Client: My target is the leucine-responsive regulatory protein from Pseudomonadota: MKRLGLDATDIRILGALQQHGPLSKSKLAEIANISATPCWARLDRLKAAGFIRGYHADIALERIADVTQVMVTVSLTHHRKADFDRFEDWVRRQDEITECVSTGGGMDYVMKTICPTLSAFQDLMQGMLNAELGVDRYMTYIATRVVKAGQPNIAKLAGSVPRDRTVRDPSEK

My starting design is a 64-residue minibinder: MFRKFSEKELEQLVEIYVNDYRYNKGDPSELEEPAVKLFDFAYYHGNEKEFKKLFKKFLRKIKR

Here is the predicted structure of the unmutated complex.
Amino acid sequence: MKRLGLDATDIRILGALQQHGPLSKSKLAEIANISATPCWARLDRLKAAGFIRGYHADIALERIADVTQVMVTVSLTHHRKADFDRFEDWVRRQDEITECVSTGGGMDYVMKTICPTLSAFQDLMQGMLNAELGVDRYMTYIATRVVKAGQPNIAKLAGSVPRDRTVRDPSEK
Amino acid sequence: MFRKFSEKELEQLVEIYVNDYRYNKGDPSELEEPAVKLFDFAYYHGNEKEFKKLFKKFLRKIKR
């Protein structure tokens, strides 16, 4: 999206940080293929604009425990704003629910849970049903293995990695 | 790579699928195929005798 004001160098900076986490000024400039001063100015602008919300370690959970990943789909009985707010507020309080997406179509939510044991998962689900959240239906999908867990390709999503010819129109319109 | 399930965990999986079925008031046959796939997968990482025992227990629970 060219309306965000990102050029190819900005995208390389974001990609480098996505792949490697925080880097020294010199290392980031090297990857971005520019000198350190303009690189750091670009990074400051990207941070100020909110493109970088933080950094997180990628922890090998399988080395810590026999982690159980379970996907759960949920439908609510009623679809007023208060009904959604109530369910979503409960979800936000649960450490074991690591992702929850509101969906259109046959289900209202798809959520990902990560629990230390199946007993912990069962307790989570019983808690959901006991909390009187207006759940109509739910289905459980036990993950047997992780086939892929990755980060999005920022260049493809931006759709704006300019070729040399496209750089000569910086006004957007 | 594959998550290994102990015999106790396989029994818990039976309970999880039975609870899904009962809560949703669904047709037991709709749960049989997903359960077969999960138990077939768990068989690959367990032993045949325990799998057959647990799978028969699951089928009895969903047909009641």

How does it sit on the target?

Consultant: It has no reliably predicted placement. All structures and binding effects here are computed, not measured. Residues numbered up to 64 in this discussion are the binder's, and higher ones are the target's.

Client: What does Leu13Ile, in the binder's first helix, do?

Consultant: Without a settled pose, Leu13 has no partners to name. The mutation is predicted to be helpful, so this candidate becomes the reference, the best design so far, on which new candidates are built and judged. Ile13 rests against target Leu118 and Ile142, and its branching may fit that hydrophobic patch better.

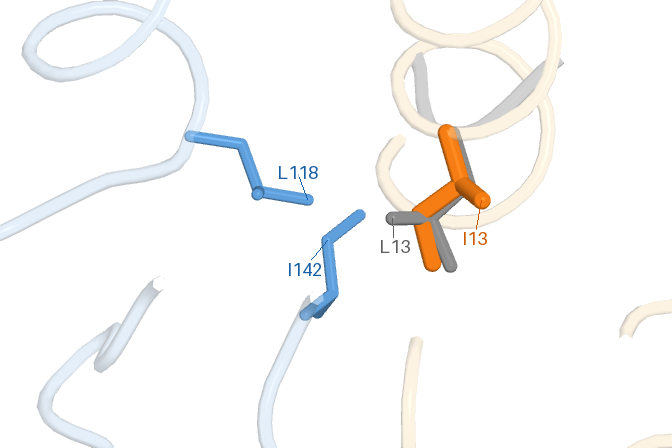
Leu13Ile beside Leu118 and Ile142, with the old side chain gray, the new one orange and target residues blue. In every panel, a dashed line is a polar contact in that particular model; the discussion ignores those that don't recur across predictions.

Client: And Asp20Glu with Tyr23Phe?

Consultant: Asp20 hydrogen-bonds to target Tyr138 and Thr140. Tyr23 lies against Leu129, Val135 and Tyr138, bonding to Val135's backbone. The pair is predicted to be helpful and is kept. Glu20 still bonds to Thr140 and also reaches Met139, while Phe23 retains the packing without the hydroxyl's bond. Longer reach may explain the gain, but neither mutation is tested alone.

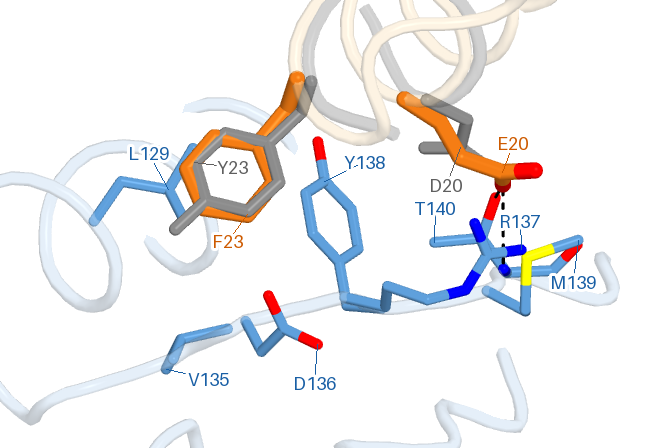
Asp20Glu and Tyr23Phe with target Leu129, Val135, Tyr138, Met139 and Thr140.

Client: What about Ser29Glu, Phe41Ile and Tyr44Glu in the second helix?

Consultant: Only Phe41 has steady partners, target Ile142 and Thr144. Together the three are predicted to be helpful, and they enter the reference. Ile41 keeps Ile142, while Glu44 meets Thr144 and forms a salt bridge with Arg145, a plausible source of the gain. Glu29 makes no lasting contact, and binder Phe5 and Ile16 lose touch with Ile142.

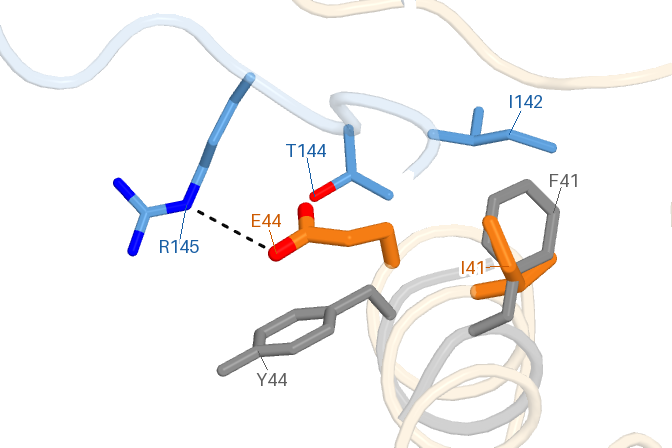
Phe41Ile and Tyr44Glu with target Ile142, Thr144 and Arg145.

Client: How do Glu9His, Ile16Met and Glu33Gln fare?

Consultant: Glu9 touches target Leu118, Ile16 touches Phe121 and Gln122, and Glu33 meets Met139 and hydrogen-bonds to Tyr141. This combination is predicted to be harmful, so the reference stands. His9 and Gln33 keep the same partners, but Met16 trades Gln122 for Ile142. Binder Tyr17 loses Ile142 and Phe5 loses Leu118, so methionine may be disturbing its neighbours.

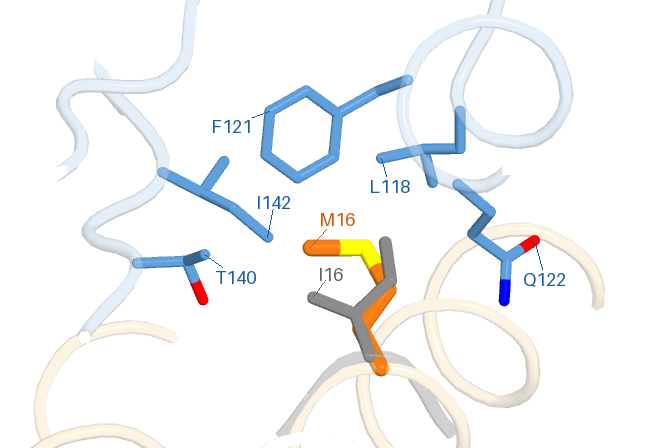
Ile16Met with target Phe121, Gln122 and Ile142.

Client: Suppose we take Arg3Ile and Glu20Tyr?

Consultant: Arg3, in the opening loop, touches target Asp66 and hydrogen-bonds to Thr68 and Val67's backbone. Glu20 bonds to Thr140's side chain and backbone. These mutations are predicted to be very harmful and are dropped. The candidate has no dependable pose, perhaps because two polar anchors go at once.

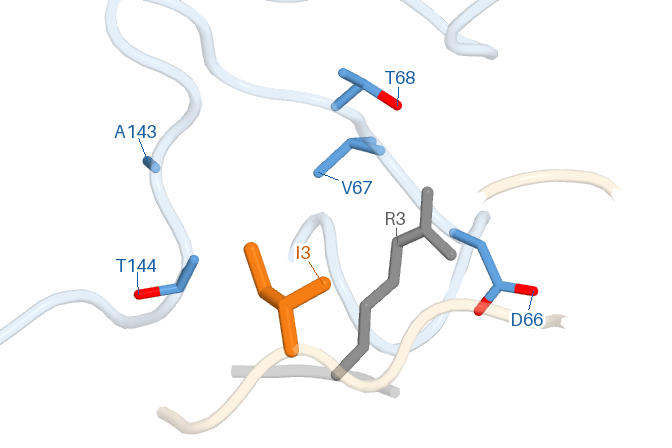
Arg3Ile with target Asp66, Val67 and Thr68.

Client: And Lys37Leu alone?

Consultant: Lys37 bonds to the backbone of target Thr140 and lies along Tyr141. The swap is predicted to be harmless but brings no gain, so lysine stays. Leu37 keeps the Tyr141 packing without the bond, suggesting that this bond is dispensable. Elsewhere, binder Tyr17 gains Thr140 and Phe23 loses Arg137.

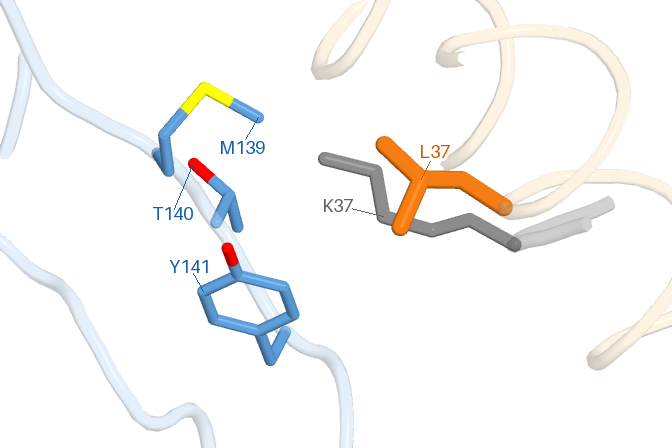
Lys37Leu with target Met139, Thr140 and Tyr141.

Client: What happens with Glu9Arg, Phe23Met and Lys37Glu?

Consultant: Glu9 touches target Leu118, Phe23 sits among Leu129, Val135, Arg137 and Tyr138, and Lys37 meets Thr140 and Tyr141. The set is predicted to be strongly harmful and is left behind. No reliable placement remains, so contacts cannot tell us whether the lost ring or either charge reversal is responsible.

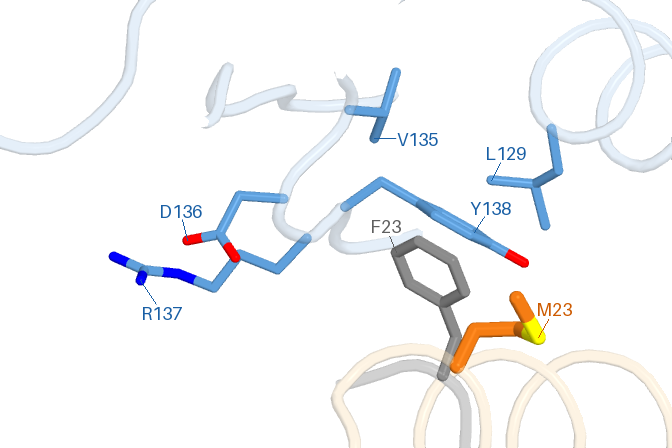
Phe23Met with target Leu129, Val135, Arg137 and Tyr138.

Client: How about Glu9Phe, Glu20Tyr and Asn24Ile?

Consultant: Glu9 leans on target Leu118, Glu20 bonds to Thr140, and Asn24 touches Arg137 and bonds to Tyr138's backbone. Replacing all three is predicted to be very harmful, and the reference holds. The pose becomes uncertain, as in the other candidate carrying Tyr20. A bulky ring may not suit that position, though both candidates have other mutations.

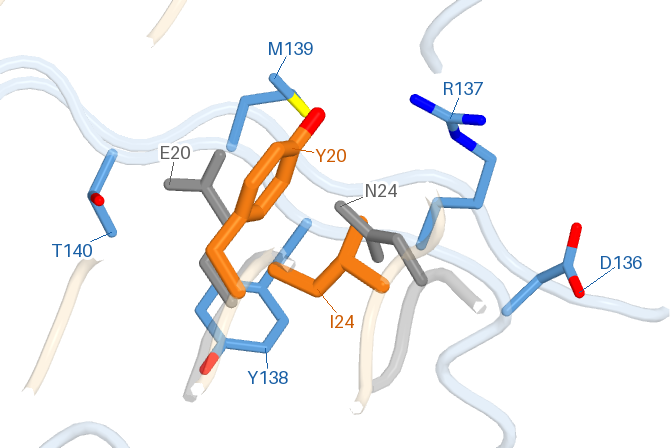
Glu20Tyr and Asn24Ile laid onto the reference's pose, with target Arg137, Tyr138 and Thr140.

Client: What does Asn24Ile do by itself?

Consultant: It replaces the same asparagine, next to target Arg137 and bonded to Tyr138. Alone it is predicted to be harmful, though less so than the triple, and is not kept. Ile24 touches Arg137 and Met139, but its side chain cannot hydrogen-bond. The target strand's backbone probably needs a polar partner here.

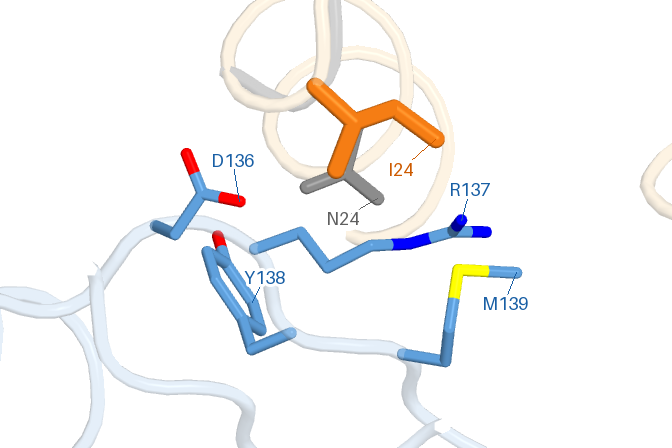
Asn24Ile with target Arg137, Tyr138 and Met139.

Client: And Ile13Tyr with Glu33Asp?

Consultant: Ile13 sits on target Leu118 and Ile142, while Glu33 touches Met139 and bonds to Tyr141. The pair is predicted to be severely harmful, so both residues stay as they were. Tyr13 keeps its partners, but Asp33 only grazes Met139 and loses the bond. Binder Phe5 loses Leu118, Ile41 loses Ile142, and Arg3 exchanges its Val67 bond for a salt bridge with Asp66. Crowding by tyrosine and aspartate's shorter reach could both contribute.

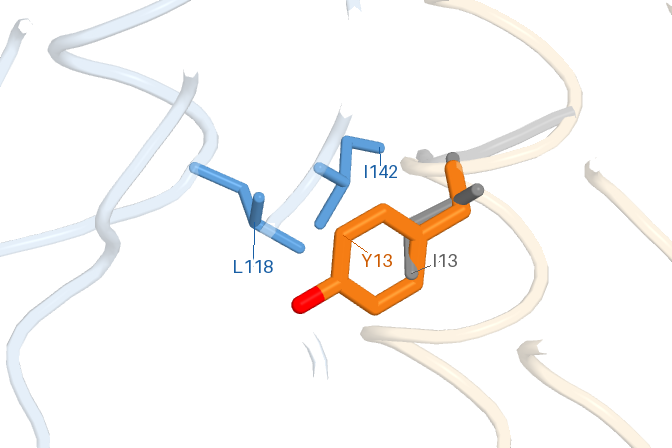
Ile13Tyr with target Leu118 and Ile142.

Client: What of Phe2Val, Asp27Ser and Glu30Asp?

Consultant: Phe2 rests on target Arg145, and the others have no steady partner. These mutations are predicted to be helpful and carry forward. Val2 still meets Arg145, and Ser27 and Asp30 remain without lasting contacts. Binder Arg3 gains Thr144 and Phe5 regains Ile142, while Phe23 loses Arg137. The opening loop may settle better, but no single mutation can take the credit.

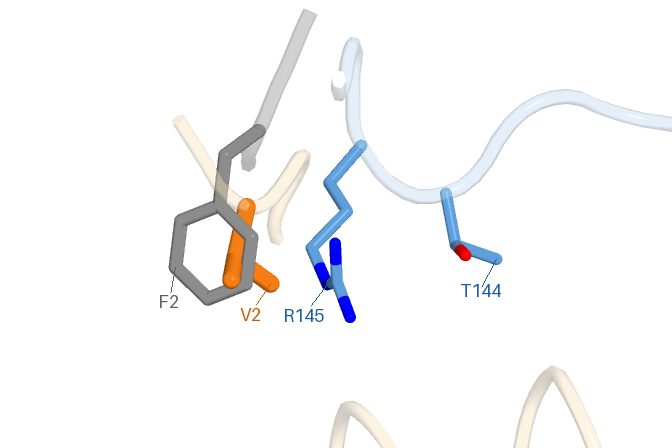
Phe2Val with target Thr144 and Arg145.

Client: How do Asn19Val and Val36Gln compare?

Consultant: Asn19 just brushes target Tyr138, and Val36 has no regular partner. The changes are predicted to be harmless, about level with the reference, and are not adopted. Val19 skims Leu129 and Tyr138, and Gln36 finds no steady contact, so both positions seem peripheral.

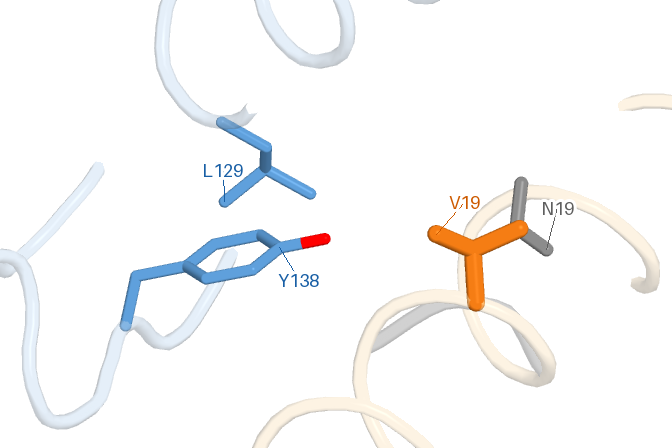
Asn19Val with target Leu129 and Tyr138.

Client: And Met1Ser, Glu15Asp and Pro34Ile?

Consultant: Met1 grazes target Thr144, Arg145 and Val146, Glu15 grazes Gln122, and Pro34 has no steady contact. This trio is predicted to be helpful and makes the new reference. The new residues add no contacts themselves, but binder Asp30 gains a salt bridge with Arg137, and Glu20's backbone bonds to Tyr138. Removing proline might steady the second helix, though that is only an inference.

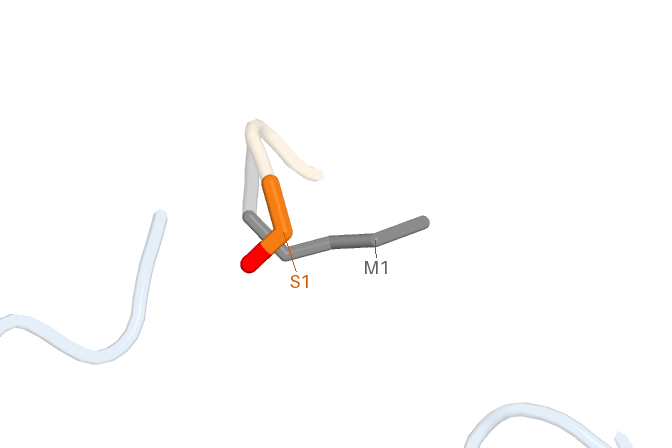
Met1Ser, with no target residue near enough to draw.

Client: What if Asn19Val comes with Phe39Arg and Arg60Lys?

Consultant: Asn19 lightly touches target Tyr138, while Phe39 and the third helix's Arg60 have no lasting partners. The mutations are predicted to be harmless, with no advantage, so the reference is unchanged. Val19 again brushes Leu129 and Tyr138, and the other two stay unengaged, which may be why little changes.

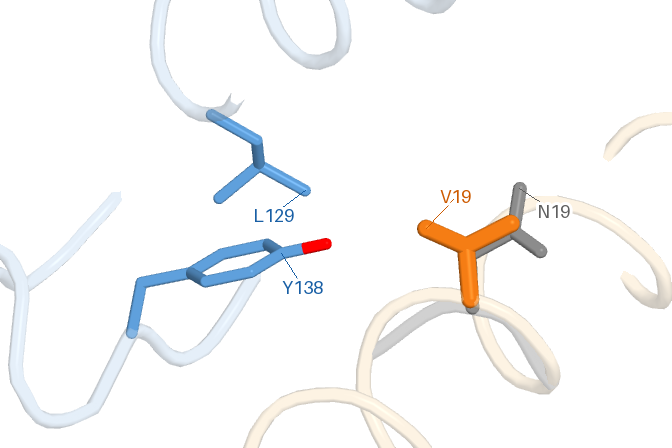
Asn19Val beside target Leu129 and Tyr138.

Client: How about Arg3Glu, Ile16Val and Lys37Arg?

Consultant: Arg3 bonds to target Val67 and Thr68 and pairs backbone to backbone with Thr144. Ile16 touches Phe121 and Gln122, and Lys37 meets Thr140 and Tyr141. The combination is predicted to be harmful and is set aside. Val16 and Arg37 keep those partners, with Val16 adding Thr140, but Glu3 loses steady contact, possibly repelled by Asp66. Binder Phe5 also loses Leu118, and Glu33 its bond to Tyr141.

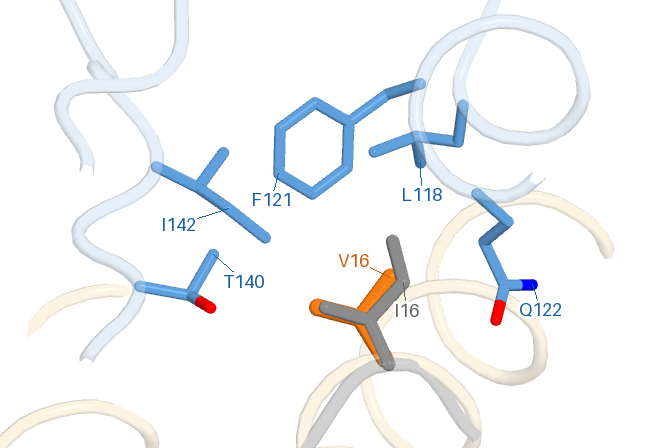
Ile16Val with target Phe121, Gln122 and Thr140.

Client: And Arg3Tyr, Glu9Leu and Gln12Asn?

Consultant: Arg3 holds target Val67, Thr68 and Thr144. Glu9 and Gln12 touch Leu118, and Gln12 bonds to Ser119. These are predicted to be harmful and are not kept. Leu9 and Asn12 retain Leu118, but Asn12 loses Ser119 and bonds through its backbone to Gln122. Tyr3 has no steady contact, and binder Phe5 loses Leu118 and Ile142. The loosened loop probably outweighs new contacts from Ile16 to Leu118 and Tyr17 to Thr140.

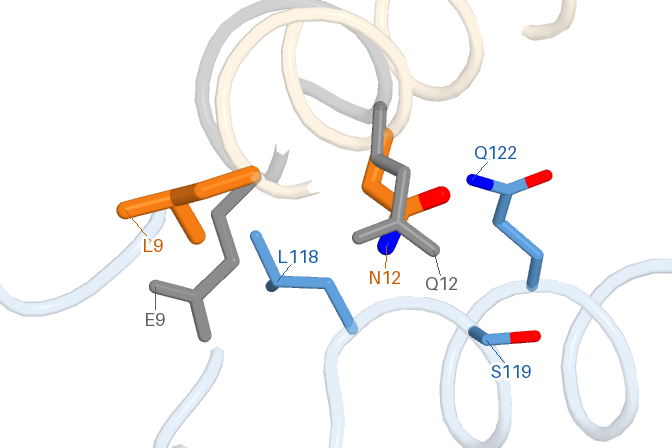
Gln12Asn and Glu9Leu with target Leu118, Ser119 and Gln122.

Client: Which design comes out best overall?

Consultant: The reference that took in Met1Ser, Glu15Asp and Pro34Ile: SVRKFSEKELEQIVDIYVNEYRFNKGSPEDLEEIAVKLFDIAYEHGNEKEFKKLFKKFLRKIKR

It also carries Phe2Val, Leu13Ile, Asp20Glu, Tyr23Phe, Asp27Ser, Ser29Glu, Glu30Asp, Phe41Ile and Tyr44Glu. It is predicted to be far better than the start, with a confidently modelled interface.

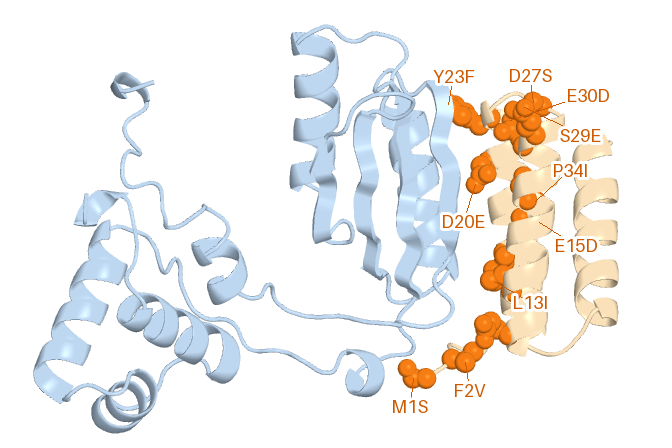
The final complex, with the target pale blue, the binder pale orange and side chains that differ from the start as orange spheres.

Client: So what does this target want from a binder?

Consultant: The predictions favor hydrophobic packing beside a row of hydrogen bonds. Binder Phe5 and Ile13 cover target Leu118 and Ile142, helped by Glu9, Gln12 and Tyr17. Ile16 covers Phe121, and Phe23 meets Leu129, Val135 and Tyr138. Along the target strand, they favor polar side chains with enough reach: Glu20 for Thr140, Asn24 for Tyr138's backbone and Glu33 for Tyr141. Arg3 ties down the loop, while acidic Asp30 and Glu44 pair with target Arg137 and Arg145.

Binder positions 19, 36, 39 and 60 appear tolerant, and 37 accepts leucine. The clearest thing to avoid is trading Asn24's hydrogen bond for hydrophobic contact. The predictions also argue against tyrosine at 13 or 20, replacing Arg3, and combining loss of the ring at 23 with charge reversals at 9 and 37, though those lessons come from candidates with several mutations.